A largely helical protein surface poses a mixed chemical problem: a binder has to cover exposed alanine, methionine and leucine side chains while accommodating the glutamates, glutamines and lysines around them. Here that surface belongs to a Mn-dependent transcriptional regulator of the DtxR family from Eubacterium, and the binder is a nanobody. All structures and binding effects are computed, with no experimental measurements behind them.

Target sequence: MQKTESTENYLERILMLRQEKGNVRAIDVANALNFSKPSVSIAVKRLQEQGYLIVDDGHCLKLTPSGEAIAQKIYQRHCNLAALFMAVGVSEEQASTDACMIEHDISEETYQCLLNHYKSHFKG

Starting nanobody: EVQLVESGGGLVQPGGSLRLSCAASGFSFIFLPMAWFRQAPGKEREFVAESIFSIYKKYGASVVGRFTMSRDDSKNTVYLQMNSLRAEDTAVYYCAAREIFDDDKPYDYWGQGTLVTVSS

In silico complex, binder last:
């Protein structure tokens, strides 16, 4: 159970930082995840070897198309799960935390059913 | 039903700042993804920013680092703080919302727009 250091967790965080800040460096990822810089350095190398990201001449992390696809899917799931939790009264901070904890573990079927239930109960 | 009304547009000098507001009415839209788009004369509508609640934000490449989106739940209002404005930022700015976050789905609700002109 290494969700916090998983491939998906790193790729999602890189995407989120890029969306907010534009350029992402390893130190940004370390700070955002509260991981040591050596641990992030090892993970970046692994993600490069897997073909999910590259490091450009300015030391900025860039997602490859395959890395982007993984990151986008998980990020979408994260945001919608957090919204579901907030809709039933969970605070924003706790909803985000709980979404992080389960977004990699629930089946696509469960996620889609939850999302459809949310839409039918909060529409109009 | 959900209605979105933009305000705060106007004339501003290059390098200046402007804050746009979008007041929403209707159901609890505060959990909905809300976004800003802009359209300059003769150009296609361009994504500017999106906020999902108060903590998840996305910015278009042309504005990242200069624009900041925020929300005020108590007033059912989202804001776009635009800094370091350039002539290229001249456009009608539209507030938009969608029921779920999904990049493949269109926005469900749109405001009428507010004009921002950046000129010396």
């Amino acid at each position: 159970m290494q969700k916090t250091e998983s491939t998906e967790n790193y790729l999602e965080r890189i995407l989120m930082l890029r969306q907010e800040k534009g350029n992402v460096r390893a130190i940004d990822v370390a700070n955002a995840l509260n991981f040591s810089k050596p641990s992030v350095s090892i993970a970046v190398k692994r993600l490069q070897e897997q073909g999910y990201l590259i490091v450009d001449d300015g030391h900025c992390l860039k997602l490859t198309p395959s890395g982007e696809a993984i990151a986008q899917k998980i990020y979408q799931r994260h945001c919608n799960l957090a919204a579901l939790f907030m809709a039933v009264g969970v605070s924003e901070e706790q909803a985000s935390t709980d979404a992080c904890m389960i977004e990699h573990d629930i089946s696509e079927e469960t996620y889609q059913c939850l999302l459809n239930h949310y839409k039918s109960h909060f529409k109009g | 039903e959900v209605q979105l009304v933009e305000s705060g547009g106007g004339l501003v000098q290059p390098g200046g700042s402007l804050r746009l507001s979008c007041a929403a009415s209707g159901f609890s839209f505060i959990f909905l993804p809300m976004a800003w788009f802009r359209q300059a004369p003769g150009k296609e509508r361009e994504f500017v920013a999106e906020s999902i609640f108060s903590i998840y934000k996305k910015y278009g490449a042309s504005v990242v680092g200069r624009f900041t989106m925020s929300r005020d739940d108590s007033k059912n209002t989202v804001y776009l703080q635009m800094n370091s404005l350039r002539a290229e930022d001249t456009a009608v700015y539209y507030c938009a919302a969608r029921e779920i976050f999904d990049d493949d789905k269109p926005y469900d609700y749109w405001g009428q727009g507010t004009l921002v002109t950046v000129s010396s």

Numbering runs sequentially along each chain, not by an antibody scheme. At the start, the binder's CDR2 lies against target C79, A82, A83 and M86 and hydrogen-bonds to Q19, H78, E92 and S96. CDR1 also reaches target M86, while CDR3 spans target Y75, N80 and L115. Each step changes the baseline, the best nanobody so far.

## Step 1: F53

F53->L in CDR2 is predicted to improve binding and becomes the baseline. Leucine keeps the phenylalanine's contacts with target A82, A83 and M86 but no longer touches E92. A smaller hydrophobic group may fit this patch without crowding the neighbouring carboxylate.

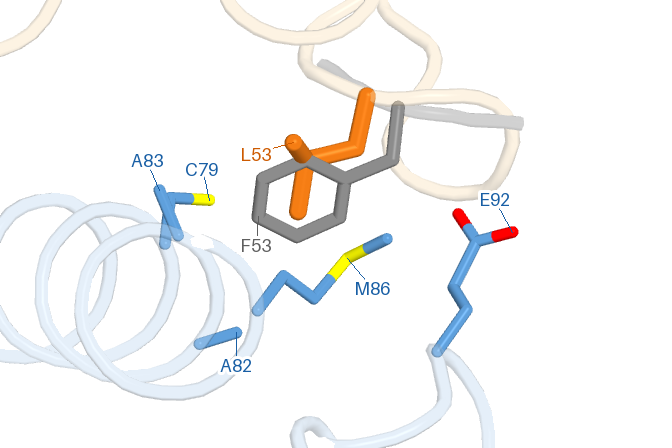
F53->L, with the old side chain in gray, the new one in orange, and target C79, A82, A83, M86 and E92 in blue. These views use one predicted model apiece and draw its polar contacts as dashes; the text counts only contacts that most of the models share.

## Step 2: I52, K57, K58, F101

With I52->V + K57->V + K58->D + F101->Y, the modelled interface deteriorates sharply, and the baseline stands. There, binder I52 meets target C79, K58 meets target Q19, and F101 now rests among target N80, A83, L84, L115 and K119. The variant cannot be placed reliably, and no single change can be blamed.

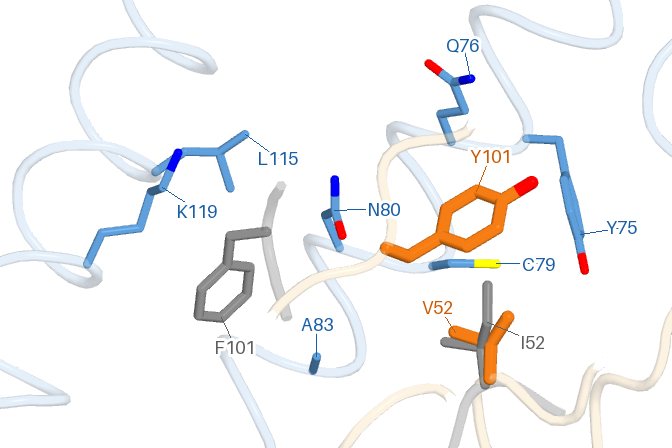
F101->Y and I52->V overlaid on the earlier pose, near target C79, N80, A83 and L115.

## Step 3: I100

I100->R in CDR3 is predicted to impair binding severely and is dropped. The isoleucine touches target A83, whereas the arginine variant has no dependable pose. An alanine methyl group probably offers little to a long, charged side chain.

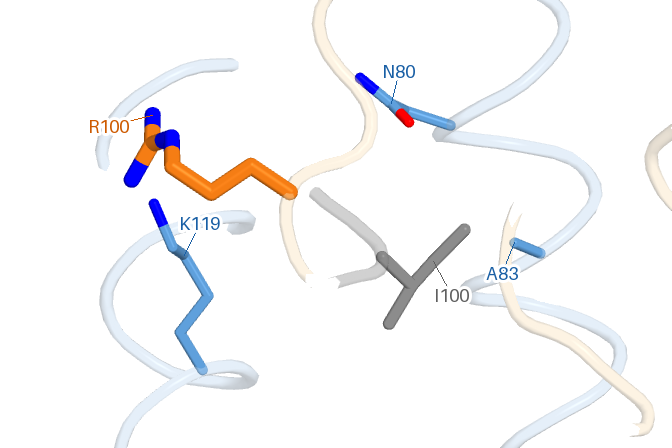
I100->R overlaid on the earlier pose, with target N80, A83 and K119.

## Step 4: L53

The predicted effect of L53->K is strongly negative, so leucine stays. No convincing complex emerges. Lysine would bring a charge onto target A82, A83 and M86, where it would likely shed water with little compensation.

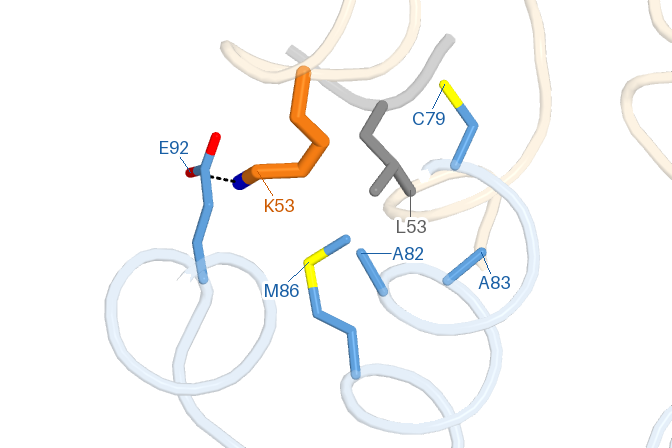
L53->K beside target A82, A83, M86 and E92.

## Step 5: K58

K58->H is predicted to diminish binding and is not kept. Either side chain lies against target Q19. Elsewhere, binder I52 gains contact with target Y75 while binder L53 loses target A82, suggesting a less favorable seating of CDR2.

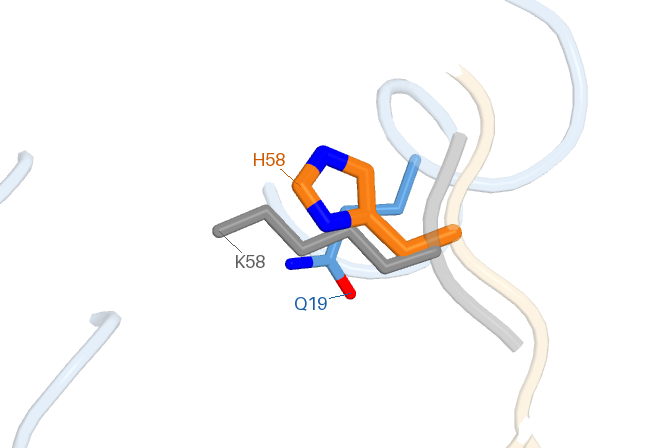
K58->H next to target Q19.

## Step 6: K57

K57->S has a large negative predicted effect, and lysine is retained. It only grazes target Q19, E20 and Y75, yet the serine variant has no reliable placement. These contacts do not explain so large a loss.

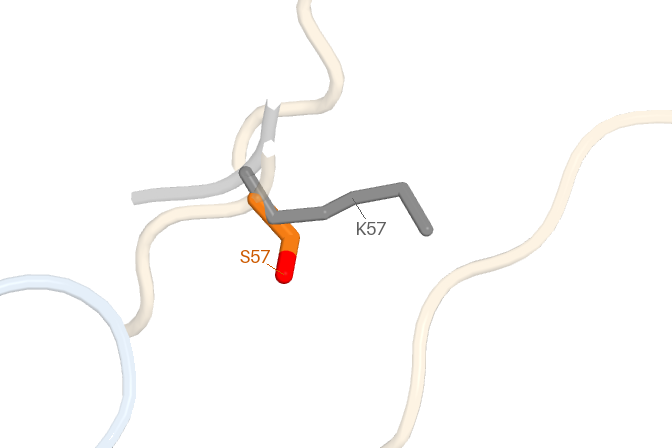
K57->S, with no target residue near enough to draw.

## Step 7: L53

After L53->S, the modelled interface deteriorates badly, leaving the baseline unchanged. The binder's position becomes uncertain. Serine is probably too short and polar to cover target A82, A83 and M86 as leucine does.

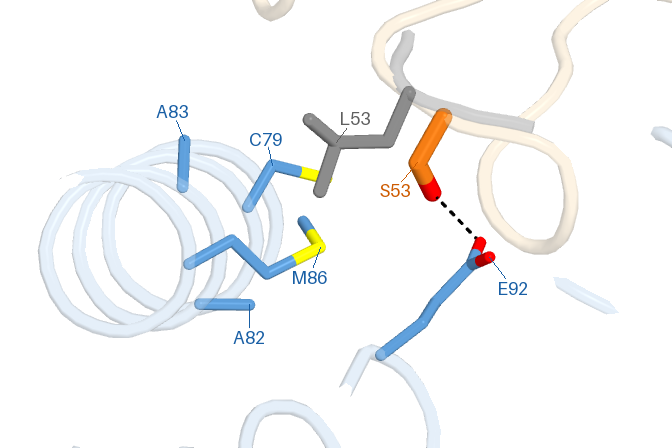
L53->S beside target A82, A83 and M86.

## Step 8: I55

I55->Y is predicted to impair binding and is set aside. Tyrosine still touches target E92 and adds a hydrogen bond to target H78, but the backbone bond to E92 disappears. So do the bonds from binder Y56 to target S96 and binder Y59 to target Q19, along with binder L53's contact with target A82. The ring seems to gain its bond at the expense of the surrounding loop.

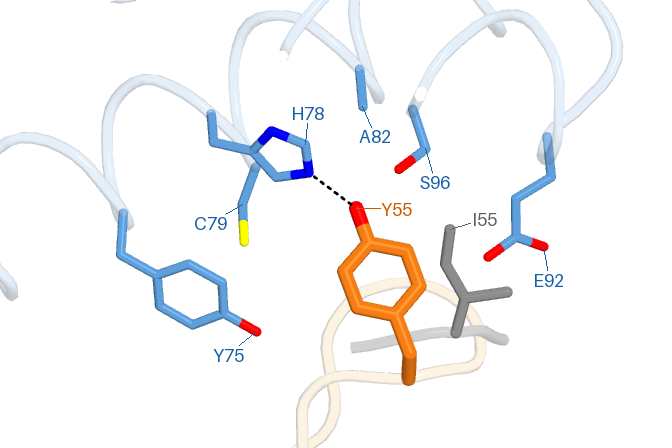
I55->Y among target H78, A82, E92 and S96.

## Step 9: F31, Y59, F101

F31->Y + Y59->L + F101->N is predicted to diminish binding greatly, and none is carried forward. In the baseline, F31 covers target M86, A87 and F122, Y59 pairs backbones with target Q19, and F101 reaches target L84 and L115. The variant lacks a trustworthy pose. Added polarity at both phenylalanine sites is a plausible cause, but the changes cannot be separated.

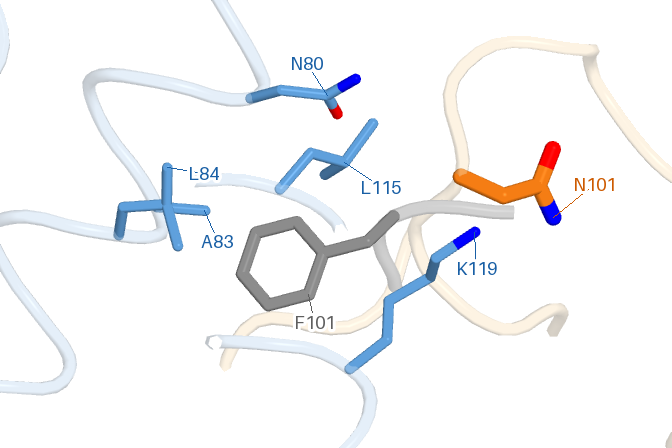
F101->N with target N80, A83, L84, L115 and K119.

## Step 10: S54, Y56, I100, D102

For S54->N + Y56->F + I100->R + D102->L, the predicted effect is strongly negative, and the set is discarded. No clear binding mode results. Phenylalanine lacks the hydroxyl of Y56, which hydrogen-bonds to target H78 and S96, and leucine cannot reproduce D102's salt bridge to target K119. However, I100->R was already damaging alone, so the cost of the others is unknown.

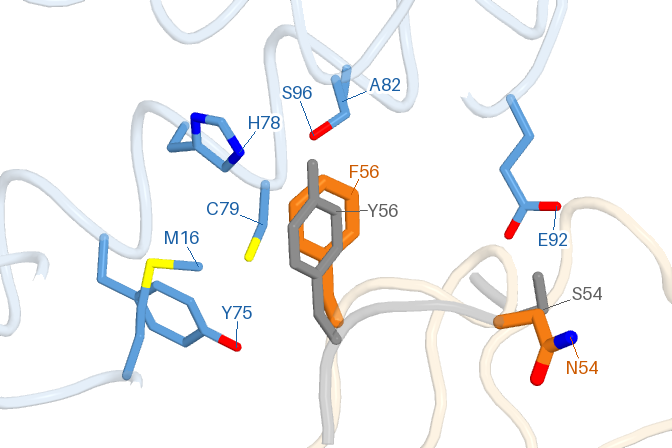
Y56->F and S54->N near target M16, H78, E92 and S96.

## Step 11: S54, I55, D103

With S54->Q + I55->K + D103->Q, the modelled interface improves, and all three enter the baseline. Q54 trades serine's side-chain hydrogen bond to target E92 for packing, and both CDR2 positions keep their backbone bonds to that residue. K55 adds contact with target S96 and a salt bridge to target E93.

In CDR3, where D103 merely leaned on target Q76, Q103 makes a backbone hydrogen bond to it and also bonds to target Q72. Lysine suits an acidic edge and glutamine suits neighbouring amides, though the credit cannot be divided.

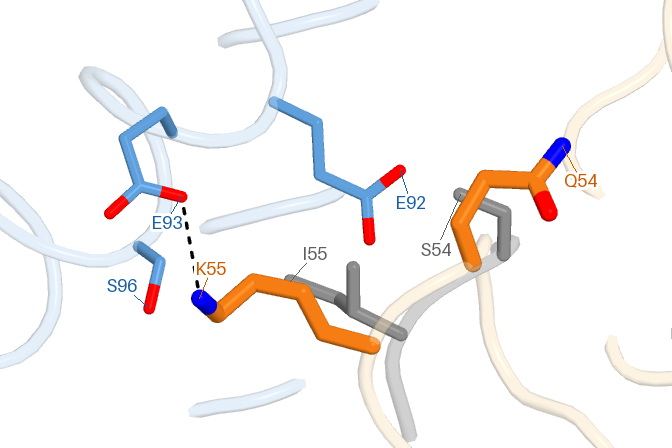
I55->K and S54->Q with target E92, E93 and S96.

## Step 12: S28

S28->N in CDR1 is predicted to boost binding and is adopted. Serine only brushes the target's C-terminus, and asparagine makes no lasting contact, but the pose shifts. Binder F31 gains target A83, binder F101 leaves target Y75 for L115 and Y118, and binder I100 releases target L115 and K119. The benefit appears to be indirect.

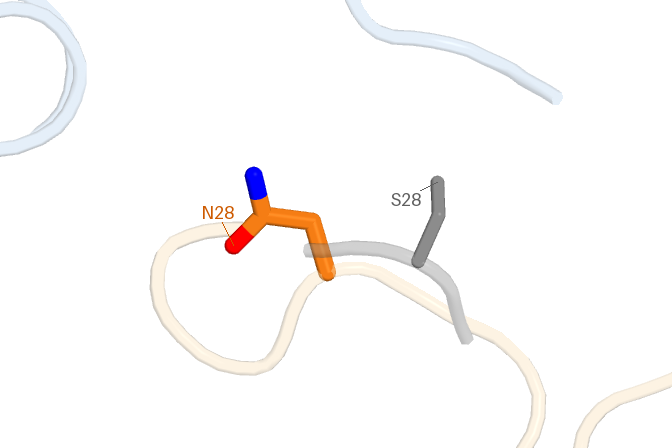
S28->N with the old binder overlaid on the new pose and no target residue near enough to draw.

## Step 13: F101

F101->P is predicted to impair binding heavily, so the baseline holds. The phenylalanine rests on target L115, Y118 and K119, and without it the complex is poorly defined. Proline removes the aromatic surface and restricts the backbone, which the loop may not accommodate in this sequence.

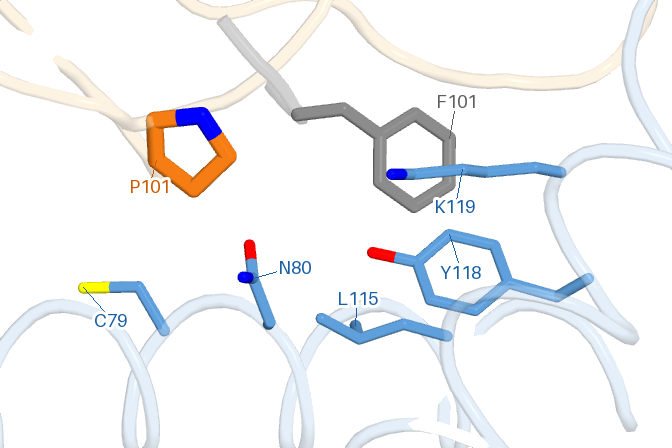
F101->P overlaid on the earlier pose, with target N80, L115, Y118 and K119.

## Step 14: P33

The predicted effect of P33->A is roughly neutral, and the change is not adopted. Neither residue makes sustained contact with the target. A hydrogen bond from binder Q103 to target Q76 is lost at no evident cost.

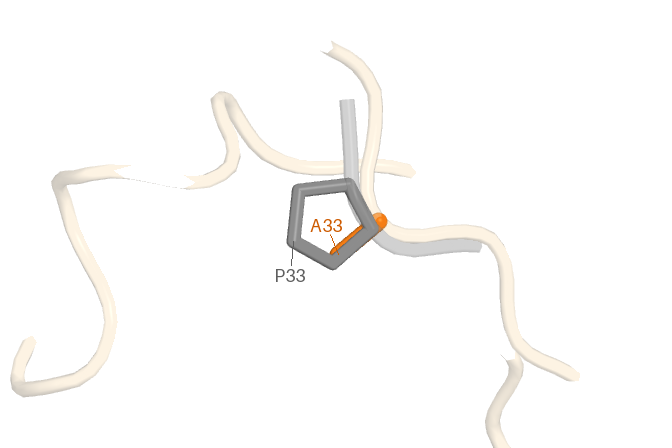
P33->A, with no target residue within drawing range.

## Step 15: I30, P33, F101, P106

I30->V + P33->A + F101->P + P106->R is predicted to improve binding, and the set becomes the baseline. P101 keeps target L115 and Y118, gives up K119, and adds N80, A83 and L84. Binder D102 gains a backbone hydrogen bond to target N80, and binder Q103 exchanges a hydrogen bond and packing at target Q76 for a bond to Q112.

Binder position 30 still just skims target M86, and positions 33 and 106 remain without stable contacts. Since proline alone fared poorly on the same baseline, one or more of these companions presumably helps the loop accommodate it.

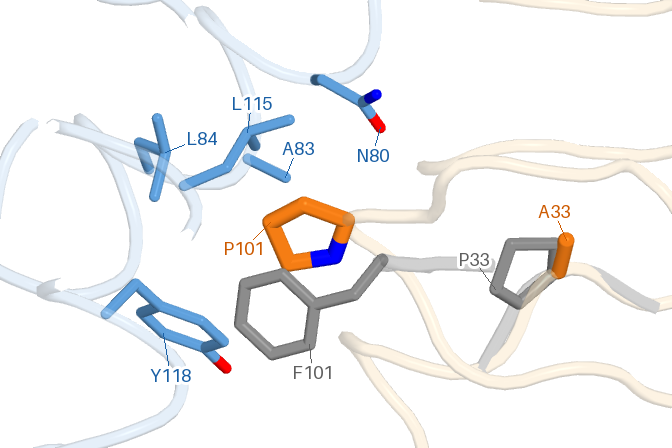
F101->P and P33->A with the old binder overlaid on the new pose, near target N80, A83, L84, L115 and Y118.

## Step 16: L53, Q54, D102

Under L53->R + Q54->H + D102->N, the modelled interface deteriorates greatly, and the changes are dropped. R53 forms a salt bridge with target E92 but loses target A82. H54 keeps only its backbone bond to E92, while binder K55 loses its own, and N102 lacks aspartate's bond to target Q76. The new charge pair and an added contact from binder Q103 to target L115 apparently cannot offset these losses.

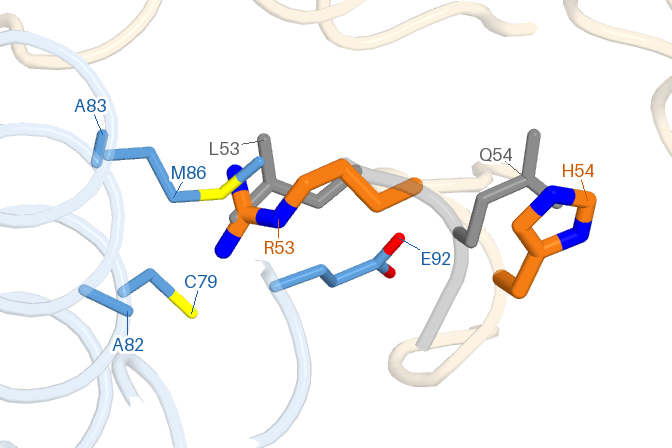
L53->R and Q54->H beside target A82, M86 and E92.

## Step 17: F27, L53, Q54, Y59

F27->Y + L53->Y + Q54->Y + Y59->E is predicted to diminish binding drastically and is rejected. The replaced residues contact target G124, A82 and M86, E92, and Q19 and E20, respectively. Adjacent tyrosines could crowd CDR2, and E59 could repel target E20, but without a credible pose both ideas remain conjecture.

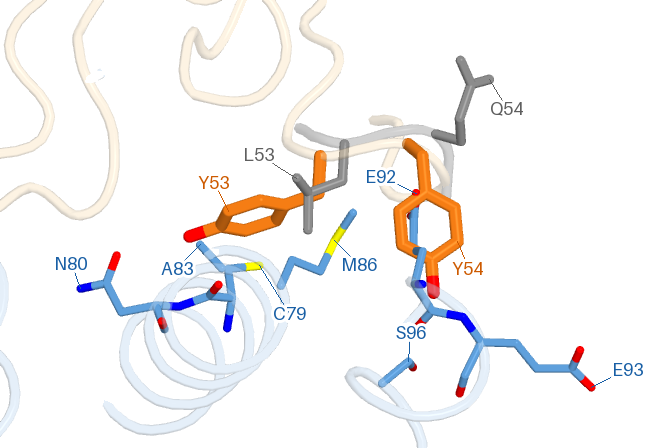
L53->Y and Q54->Y overlaid on the earlier pose, near target A83, M86, E92 and E93.

## The resulting design

The best design comes from step 15, with a confidently modelled interface and predicted binding far better than at the start. It carries S28->N + I30->V + P33->A + F53->L + S54->Q + I55->K + F101->P + D103->Q + P106->R.

Final nanobody: EVQLVESGGGLVQPGGSLRLSCAASGFNFVFLAMAWFRQAPGKEREFVAESILQKYKKYGASVVGRFTMSRDDSKNTVYLQMNSLRAEDTAVYYCAAREIPDQDKRYDYWGQGTLVTVSS

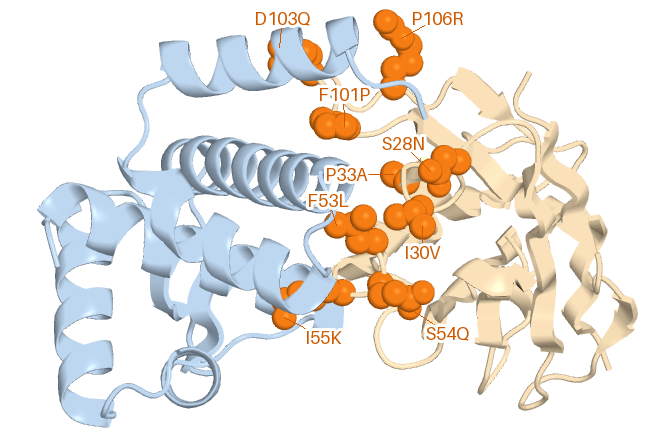
The whole final complex, with the target in pale blue, the binder in pale orange, and side chains that differ from the start as orange spheres.

## What this target wants

The predictions favor a nonpolar centre, with binder F31, L53 and I100 covering the patch formed by target A82, A83, M86 and A87. Leucine is the best residue tried at 53. Binder position 101 suits a nonpolar ring against target L115 and Y118, with proline favored only alongside its companion changes.

Around this centre, they favor polar partners. Binder Q54 and K55 hold target E92 through backbone bonds, binder Y56 bonds to target H78 and S96, and binder Y59 pairs with the backbone of target Q19. Binder D102 and Q103 engage the amide-rich group of target Q76, N80 and Q112, and lysine is preferred over the replacements tried at binder 57 and 58.

The predictions argue against positive charge at binder 53 or 100, serine at 53, and tyrosine at 55. An added hydrogen bond or salt bridge appears to be a poor trade when it loosens CDR2's existing contacts.